The target is an SCP2 domain-containing protein from Sulfurihydrogenibium, or possibly one domain of it. The binder, a nanobody, faces a largely helical site near its C-terminus, where hydrophobic side chains lie among charged ones.

Target sequence: MNQELHEIKSLIERINQEHISYLEGLNSKVLLEIHLKDGSSVFVEISKHGLKTVKPDLKKTIQNQVILSFKDLKKLIDNPSNILRFLTTGRVKVKGNIREIFEILENL

Starting nanobody: EVQLVESGGGLVQPGGSLRLSCAASGVSENVLGVGWFRQAPGKGREFVATHIYINNKDRTNYADSVKGRFTISRDNAGNSVYLQMNSLRAEDTAVYYCLFVDDDSPPSGELEMYWGQGTQVTVSS

Structure prediction before any mutation:
Amino acid sequence: MNQELHEIKSLIERINQEHISYLEGLNSKVLLEIHLKDGSSVFVEISKHGLKTVKPDLKKTIQNQVILSFKDLKKLIDNPSNILRFLTTGRVKVKGNIREIFEILENL
Amino acid sequence: EVQLVESGGGLVQPGGSLRLSCAASGVSENVLGVGWFRQAPGKGREFVATHIYINNKDRTNYADSVKGRFTISRDNAGNSVYLQMNSLRAEDTAVYYCLFVDDDSPPSGELEMYWGQGTQVTVSS
Repeated sequence: MNQELHEIKSLIERINQEHISYLEGLNSKVLLEIHLKDGSSVFVEISKHGLKTVKPDLKKTIQNQVILSFKDLKKLIDNPSNILRFLTTGRVKVKGNIREIFEILENL
Repeated sequence: EVQLVESGGGLVQPGGSLRLSCAASGVSENVLGVGWFRQAPGKGREFVATHIYINNKDRTNYADSVKGRFTISRDNAGNSVYLQMNSLRAEDTAVYYCLFVDDDSPPSGELEMYWGQGTQVTVSS
């Protein structure tokens, strides 16, 4: 059993419960590509319908994308000020509108 | 053409202070963030401080080794960034580099990262 996968599912449930009012107001989507310690990846869509796990083929349709490890995702949610440090050191890769992405991330 | 000019480095005794400045020209009005990194002899480049201004909110982040001693700031026009360094220690000896991150990319959303050439800080008796 992958412990990080359990943690991701729990994180999704918590964010959906705690931030549903903010999420329902979104006009854009973000695709998170989350790299796990075992080398696998989990894809999570953030939208006005909340956070949910999705298939990788949404990389072709969602313009705003964030690529990072689960460890670094937890650090960014805890302290969004890490975004610039992580971008400059290659720990996080971003595609799309950085201002929209950061706005969404810092409100989770 | 973007140019970054660092100044304010030098030799200082332990416990002293220095103020580093980095003046940018040619950056857009959409600078997303600024920062300072440092590199000691024989070591890799180390994060020191960053400041990001996005959606009318300022956020700063500091390396644990400098928290409480260093302060990053930016002037109102956004073309200069500063690092106030207080209570300096021998381990702060390094070349300090400023960073500007500019959100002036085409629709692809790519960021432009500009680095200064560095200014030497030496903390020694």

Numbering runs sequentially along each chain, not by an antibody scheme. All structures and outcomes here are computed from models of the interface, not measured.

At the start, the binder's CDR loops and framework cover the target's L84, L87, T88, I98 and F102, with salt bridges to target R99 and E106. Every change is made in the binder and judged against the current lead, initially this starting design.

## Round 1: L32D

With L32D in CDR1, predicted affinity falls sharply. The leucine rests against target I98, whereas the variant cannot be placed reliably on the target. A charged carboxylate is probably a poor partner for that hydrophobic side chain.

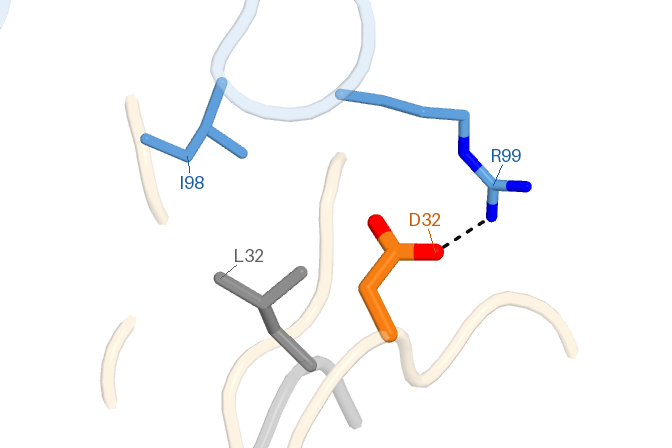
L32D near target I98 and R99, with the old side chain gray, the new one orange and target residues blue. These views use one predicted model apiece and draw its polar contacts as dashes; a bond that most other predictions lack is treated as absent in the text.

## Round 2: V34L, T50L, I54Y, D103Y

Combining V34L (CDR1), T50L and I54Y (CDR2) and D103Y (CDR3) is predicted to weaken binding greatly. Originally, positions 34 and 50 lie by target L84, I54 meets target R99 and F102, and D103 pairs with that arginine. No dependable pose emerges. Crowding or the removed charge could be responsible.

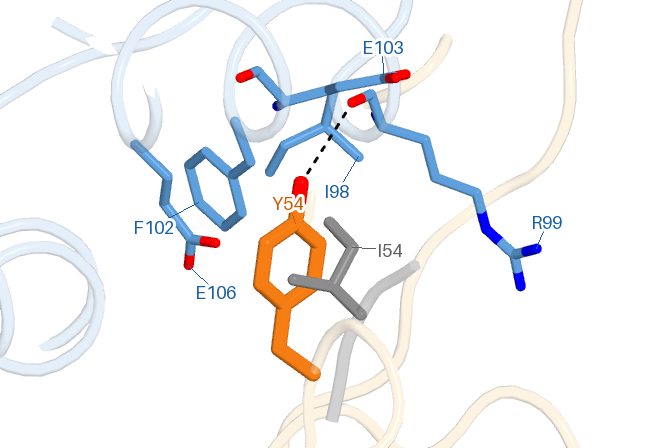
I54Y beside target I98, R99, F102, E103 and E106.

## Round 3: V34F, T50Y

For V34F with T50Y, the predicted effect is negative. Binder V34 grazes target L84 and T50 sits against it. The variant's placement is uncertain, but two aromatic rings may be more than this space can hold.

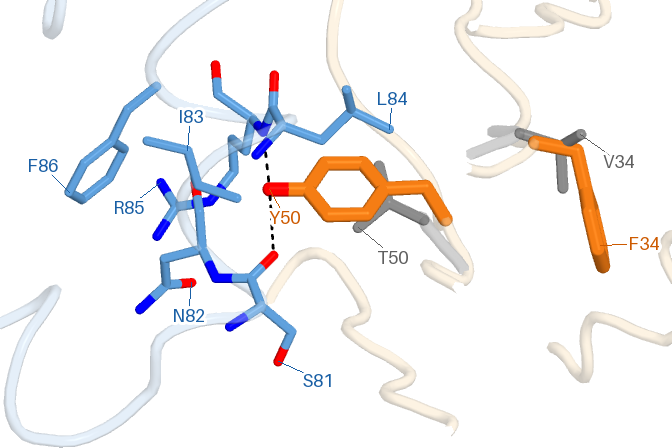
T50Y and V34F near target S81, L84 and R85.

## Round 4: I54Y

I54Y alone lowers predicted affinity. The isoleucine lies against target R99 and F102; the tyrosine instead touches target E103 and hydrogen-bonds to target E106. Binder T60 also loses its backbone hydrogen bond to target S81. The new polar contact apparently does not repay the loss of aliphatic contact with the phenylalanine.

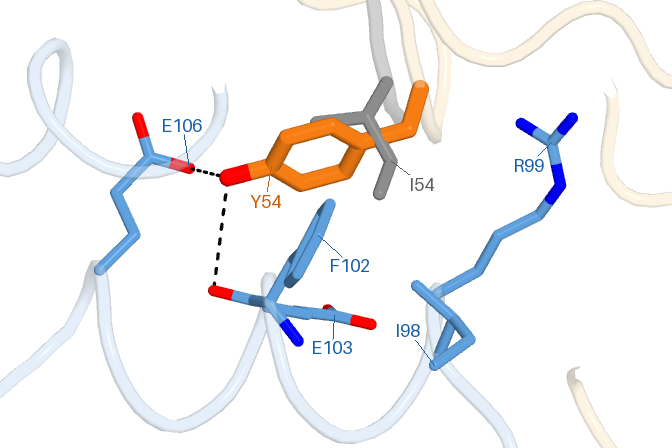
I54Y with target R99, F102, E103 and E106.

## Round 5: L32R, G33Y, N55H, S108L

L32R and G33Y (CDR1), N55H (CDR2) and S108L (CDR3) together are predicted to be strongly deleterious. Of the original residues, only L32 makes substantial contact, with target I98. The variant has no trustworthy pose. Charge beside that isoleucine and a ring replacing glycine near target L84 are both plausible causes.

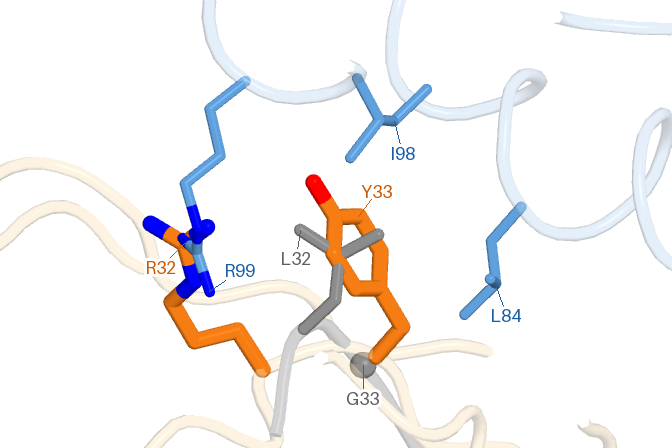
G33Y and L32R laid onto the earlier design's pose, near target L84, I98 and R99.

## Round 6: N30D, T50F, R59F, D103I

With N30D (CDR1), T50F, R59F (CDR2) and D103I, predicted affinity is lower. The set removes the side chains that form salt bridges, binder R59 with target E106 and binder D103 with target R99, and puts a ring beside target L84. Modelling yields no reliable complex, so the cause stays open.

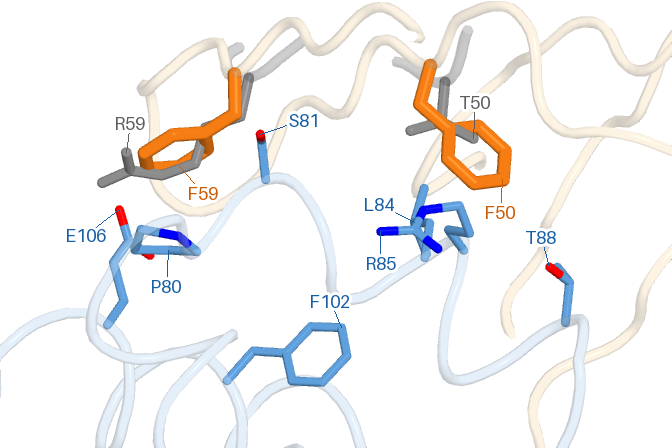
T50F and R59F near target S81, L84, F102 and E106.

## Round 7: G109K

G109K in CDR3 is predicted to be neutral. The glycine skims target G96, and the lysine only brushes target V94, K95 and G96. It appears to find no useful partner. The starting design remains the current lead.

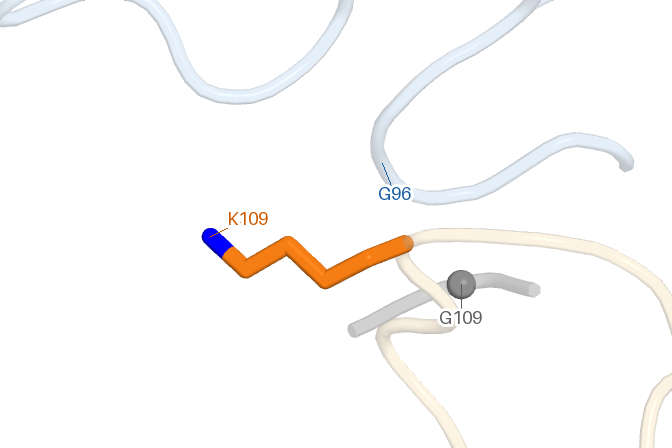
G109K beside target G96.

## Round 8: T50I

Predicted affinity rises with T50I, and the variant becomes the current lead. Both side chains contact target L84, but isoleucine replaces a hydroxyl with hydrocarbon, which plausibly suits a leucine neighbour. Binder I54 now also reaches target L84, I52 meets target S81, and framework F37 meets target T89, although binder N30 and T60 lose backbone hydrogen bonds. The gain may reflect this wider resettling.

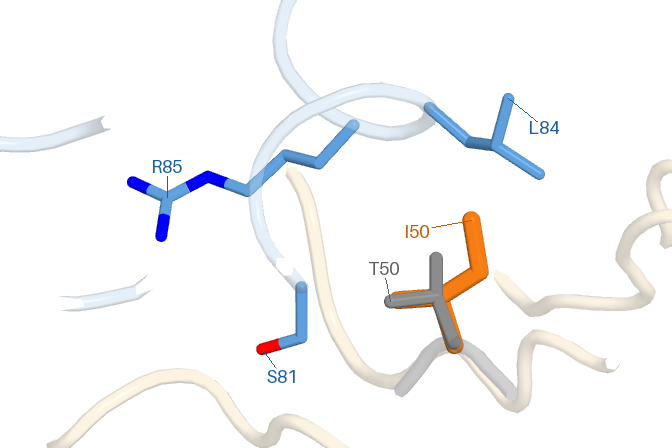
T50I with target S81, L84 and R85.

## Round 9: V101A, D103E

The CDR3 pair V101A and D103E is predicted to weaken binding. Alanine still touches target L84, and glutamate keeps the salt bridge to target R99. However, binder I54 leaves target L84 and binder F37 leaves target T89. Thinner hydrophobic cover may be the cost, though neither change is tested alone.

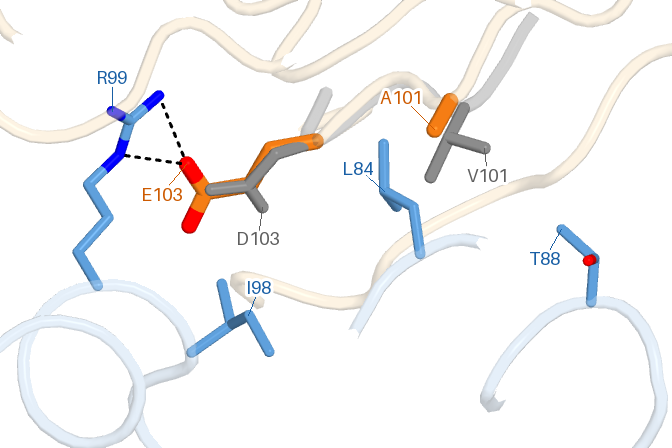
D103E and V101A near target L84, T88, I98 and R99.

## Round 10: S108V

S108V in CDR3 has a negative predicted effect. Where serine hardly reaches target G96, valine contacts both it and target Q63. Meanwhile binder I52 and I54 come away from target S81 and L84, respectively, and binder K57 loses a salt bridge to target E106. Contact at the rim seems to come at CDR2's expense.

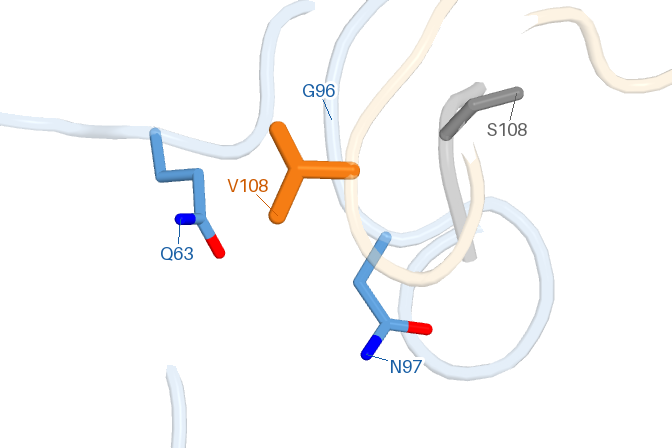
S108V beside target Q63, G96 and N97.

## Round 11: I54V, G109S

When I54V joins G109S, predicted affinity falls steeply. Binder I54 spans target L84, R99 and F102, while valine keeps only F102. Serine retains the glycine's backbone hydrogen bond to target G96 and adds contacts with target N97 and I98. Binder I52 also loses target F102. Again, rim contacts may be displacing more valuable ones.

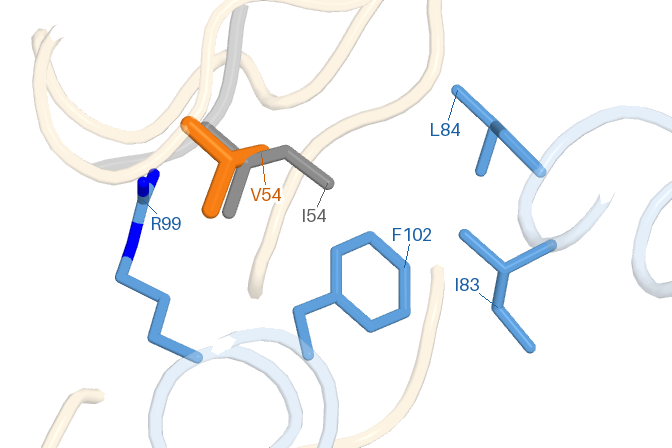
I54V with target I83, L84, R99 and F102.

## Round 12: I52Y, D103V, S108V, L111I

I52Y in CDR2, with D103V, S108V and L111I in CDR3, is predicted to strengthen binding. All four are carried into the current lead.

Binder I52 contacts target S81, L84 and F102. Tyrosine lies along target S81, I83, L84 and E106, and hydrogen-bonds to E106 and the backbone of target P80. A ring with a polar tip suits such a mixed surface. Binder V103 trades the salt bridge with target R99 for hydrophobic contact with target I98, and I111 touches target L87 as well as I98. Binder V108 makes only glancing contact and, given round 10, may be a passenger. No single change can be credited.

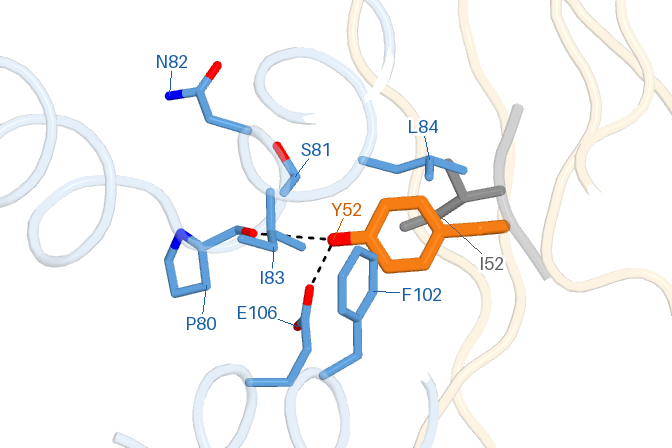
I52Y among target P80, S81, I83, L84, F102 and E106.

## Round 13: L32P, V103P

Introducing L32P and V103P leaves predicted affinity far lower. Binder L32 now rests on target F102, and proline gives this up, merely grazing target R99. Binder P103 still meets target I98, but N30 loses its backbone hydrogen bond to target R99. Proline restricts the backbone, so either loop may also be distorted.

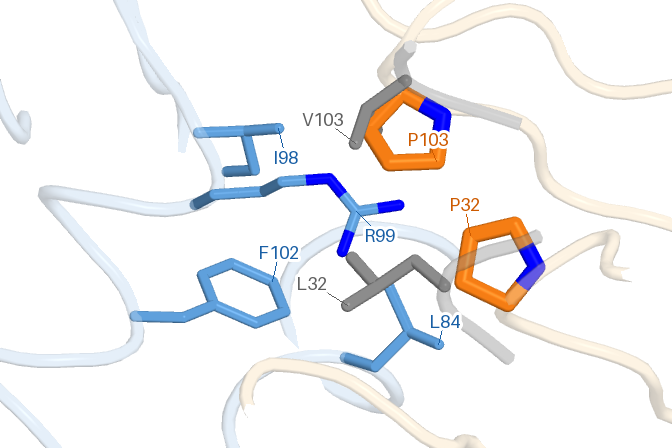
L32P and V103P near target L84, I98, R99 and F102.

## Round 14: V34A, I50T

The predicted effect of V34A with I50T is positive, and this becomes the current lead. Binder V34 has no consistent target contact, while alanine just reaches target L84. Restored T50 keeps target L84 but drops the isoleucine's contact with target R85. Binder Y52 gains target F102, and binder V101 gains target L84.

Smaller residues may let the tyrosine and its neighbours settle closer. Round 8 favored isoleucine in different surroundings, so the preference at position 50 may depend on context, or V34A may supply the gain.

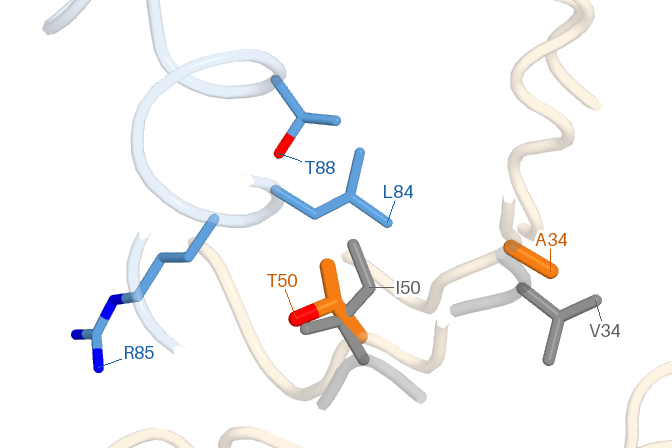
I50T and V34A near target L84, R85 and T88.

## Round 15: Y52W, N55S

Y52W and N55S, both in CDR2, are predicted to be highly deleterious. Tryptophan reaches target L87 and still hydrogen-bonds to target E106, but loses the tyrosine's bond to the backbone of target P80. Serine gives up the asparagine's contact with target E103. Binder F37 also parts from target T88 and T89, suggesting that the larger ring may shift the whole fit.

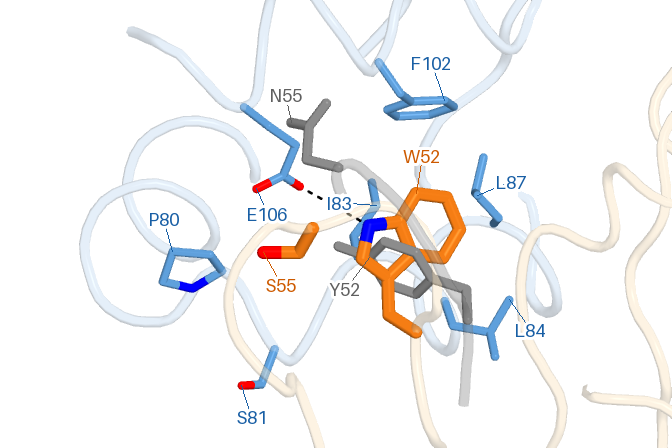
Y52W and N55S with target P80, I83, L84, L87, F102 and E106.

## Round 16: Y53T, S105P

With Y53T (CDR2) and S105P (CDR3), predicted affinity is essentially unchanged. Either residue at binder position 53 only skims target R99, and position 105 makes no lasting contact, which probably explains the tolerance. New contacts from binder N55 to target E103 and binder P106 to target N97 bring no evident benefit. The current lead stays.

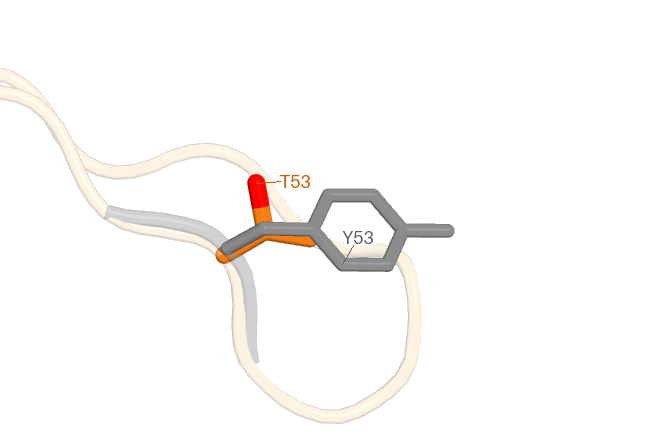
Y53T, with no target residue close enough to be drawn.

## Round 17: I54V

I54V on its own is predicted to be neutral and is not kept. Valine loses target R99 but retains target F102, E103 and E106, so a shorter aliphatic side chain seems sufficient here. This casts suspicion on G109S in round 11, although the surrounding design differed then.

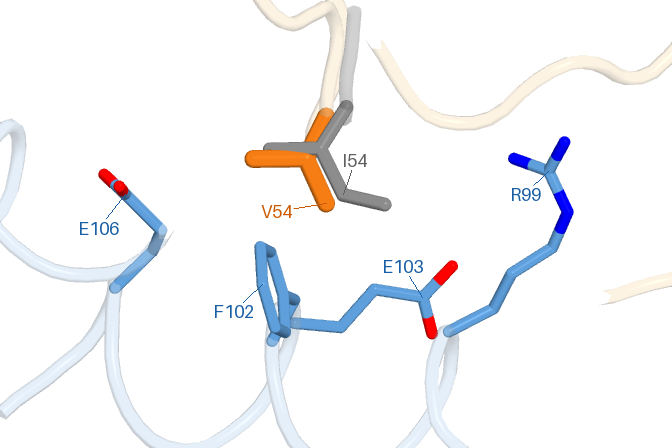
I54V beside target R99, F102, E103 and E106.

## Round 18: G33A, I54L, R59K, I111R

Together, G33A, I54L, R59K and I111R lower predicted affinity greatly. Alanine draws closer to target L84, leucine keeps target F102 but loses R99, and lysine preserves the salt bridge to target E106. Binder R111 abandons the isoleucine's contacts with target L87 and I98, while Y52 loses target P80, I83 and F102. Charge at a hydrophobic patch is a likely culprit, though it is not isolated.

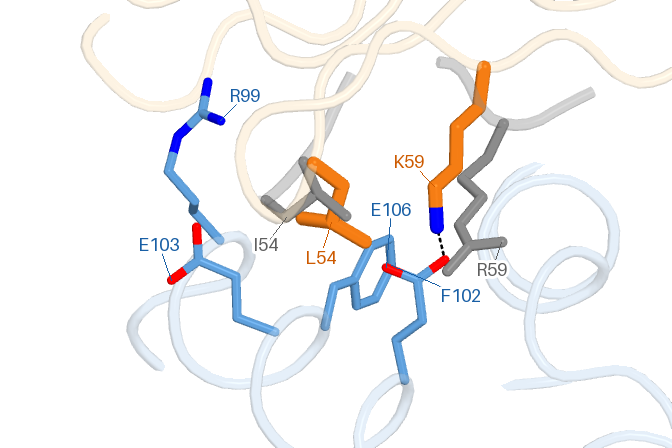
I54L and R59K near target R99, F102, E103 and E106.

## Round 19: N30D, V31P

N30D and V31P in CDR1 leave predicted affinity about level, and neither is kept. Aspartate retains the backbone hydrogen bond to target R99 and adds a salt bridge, while proline, like valine, only brushes that arginine. The cost of stripping water from the charges may offset their attraction.

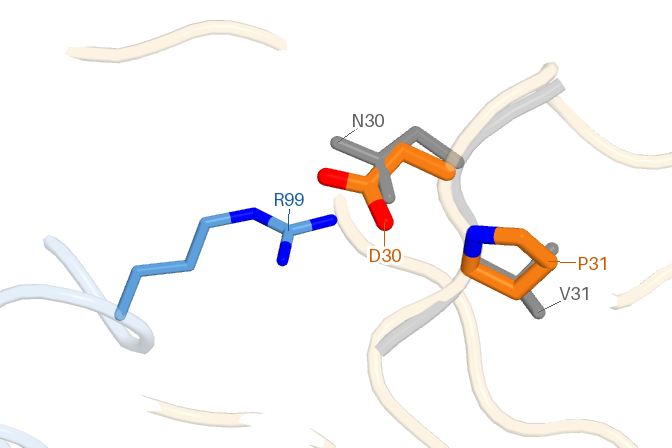
N30D and V31P beside target R99.

## What this target wants

The best design is the one from round 14, carrying V34A, I52Y, D103V, S108V and L111I. Its predicted affinity is far higher than at the start, and its interface is modelled with confidence.

Final nanobody: EVQLVESGGGLVQPGGSLRLSCAASGVSENVLGAGWFRQAPGKGREFVATHYYINNKDRTNYADSVKGRFTISRDNAGNSVYLQMNSLRAEDTAVYYCLFVDVDSPPVGEIEMYWGQGTQVTVSS

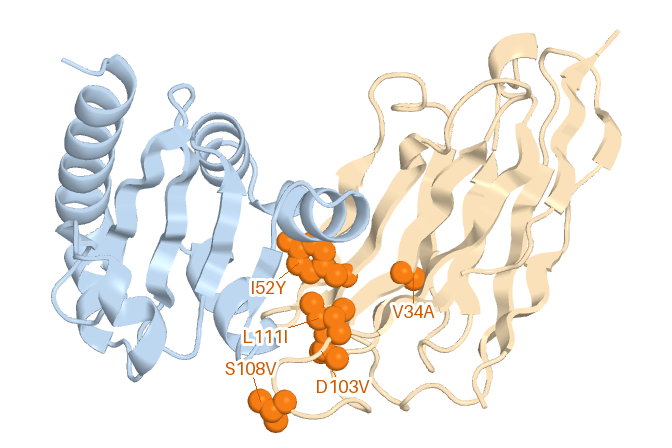
The whole final complex, with the target pale blue, the binder pale orange and side chains that differ from the start as orange spheres.

The predictions favor close hydrophobic cover from modestly sized side chains. Binder V101 and T50 meet target L84; binder V103 and I111 meet target I98; and binder L99, I111, M113 and F37 share the surface around target L87 and T88. Target F102 is covered by leucine at binder position 32 and isoleucine, or equally valine, at 54.

At binder position 52 they favor tyrosine, which spans hydrophobic surface while hydrogen-bonding to target P80 and E106. Polar contacts frame this core: binder R59 pairs with target E106, binder N30 and D104 engage target R99, and framework residues 60 to 62 hydrogen-bond along the target's S81 to R85 stretch.

The predictions argue against aspartate at binder position 32 and tyrosine at 54. From combined changes, they more tentatively discourage aromatic rings at 34 and 50, tryptophan at 52, proline at 32 and arginine at 111. Extra contacts around target G96, or another salt bridge to target R99, show no predicted benefit in themselves.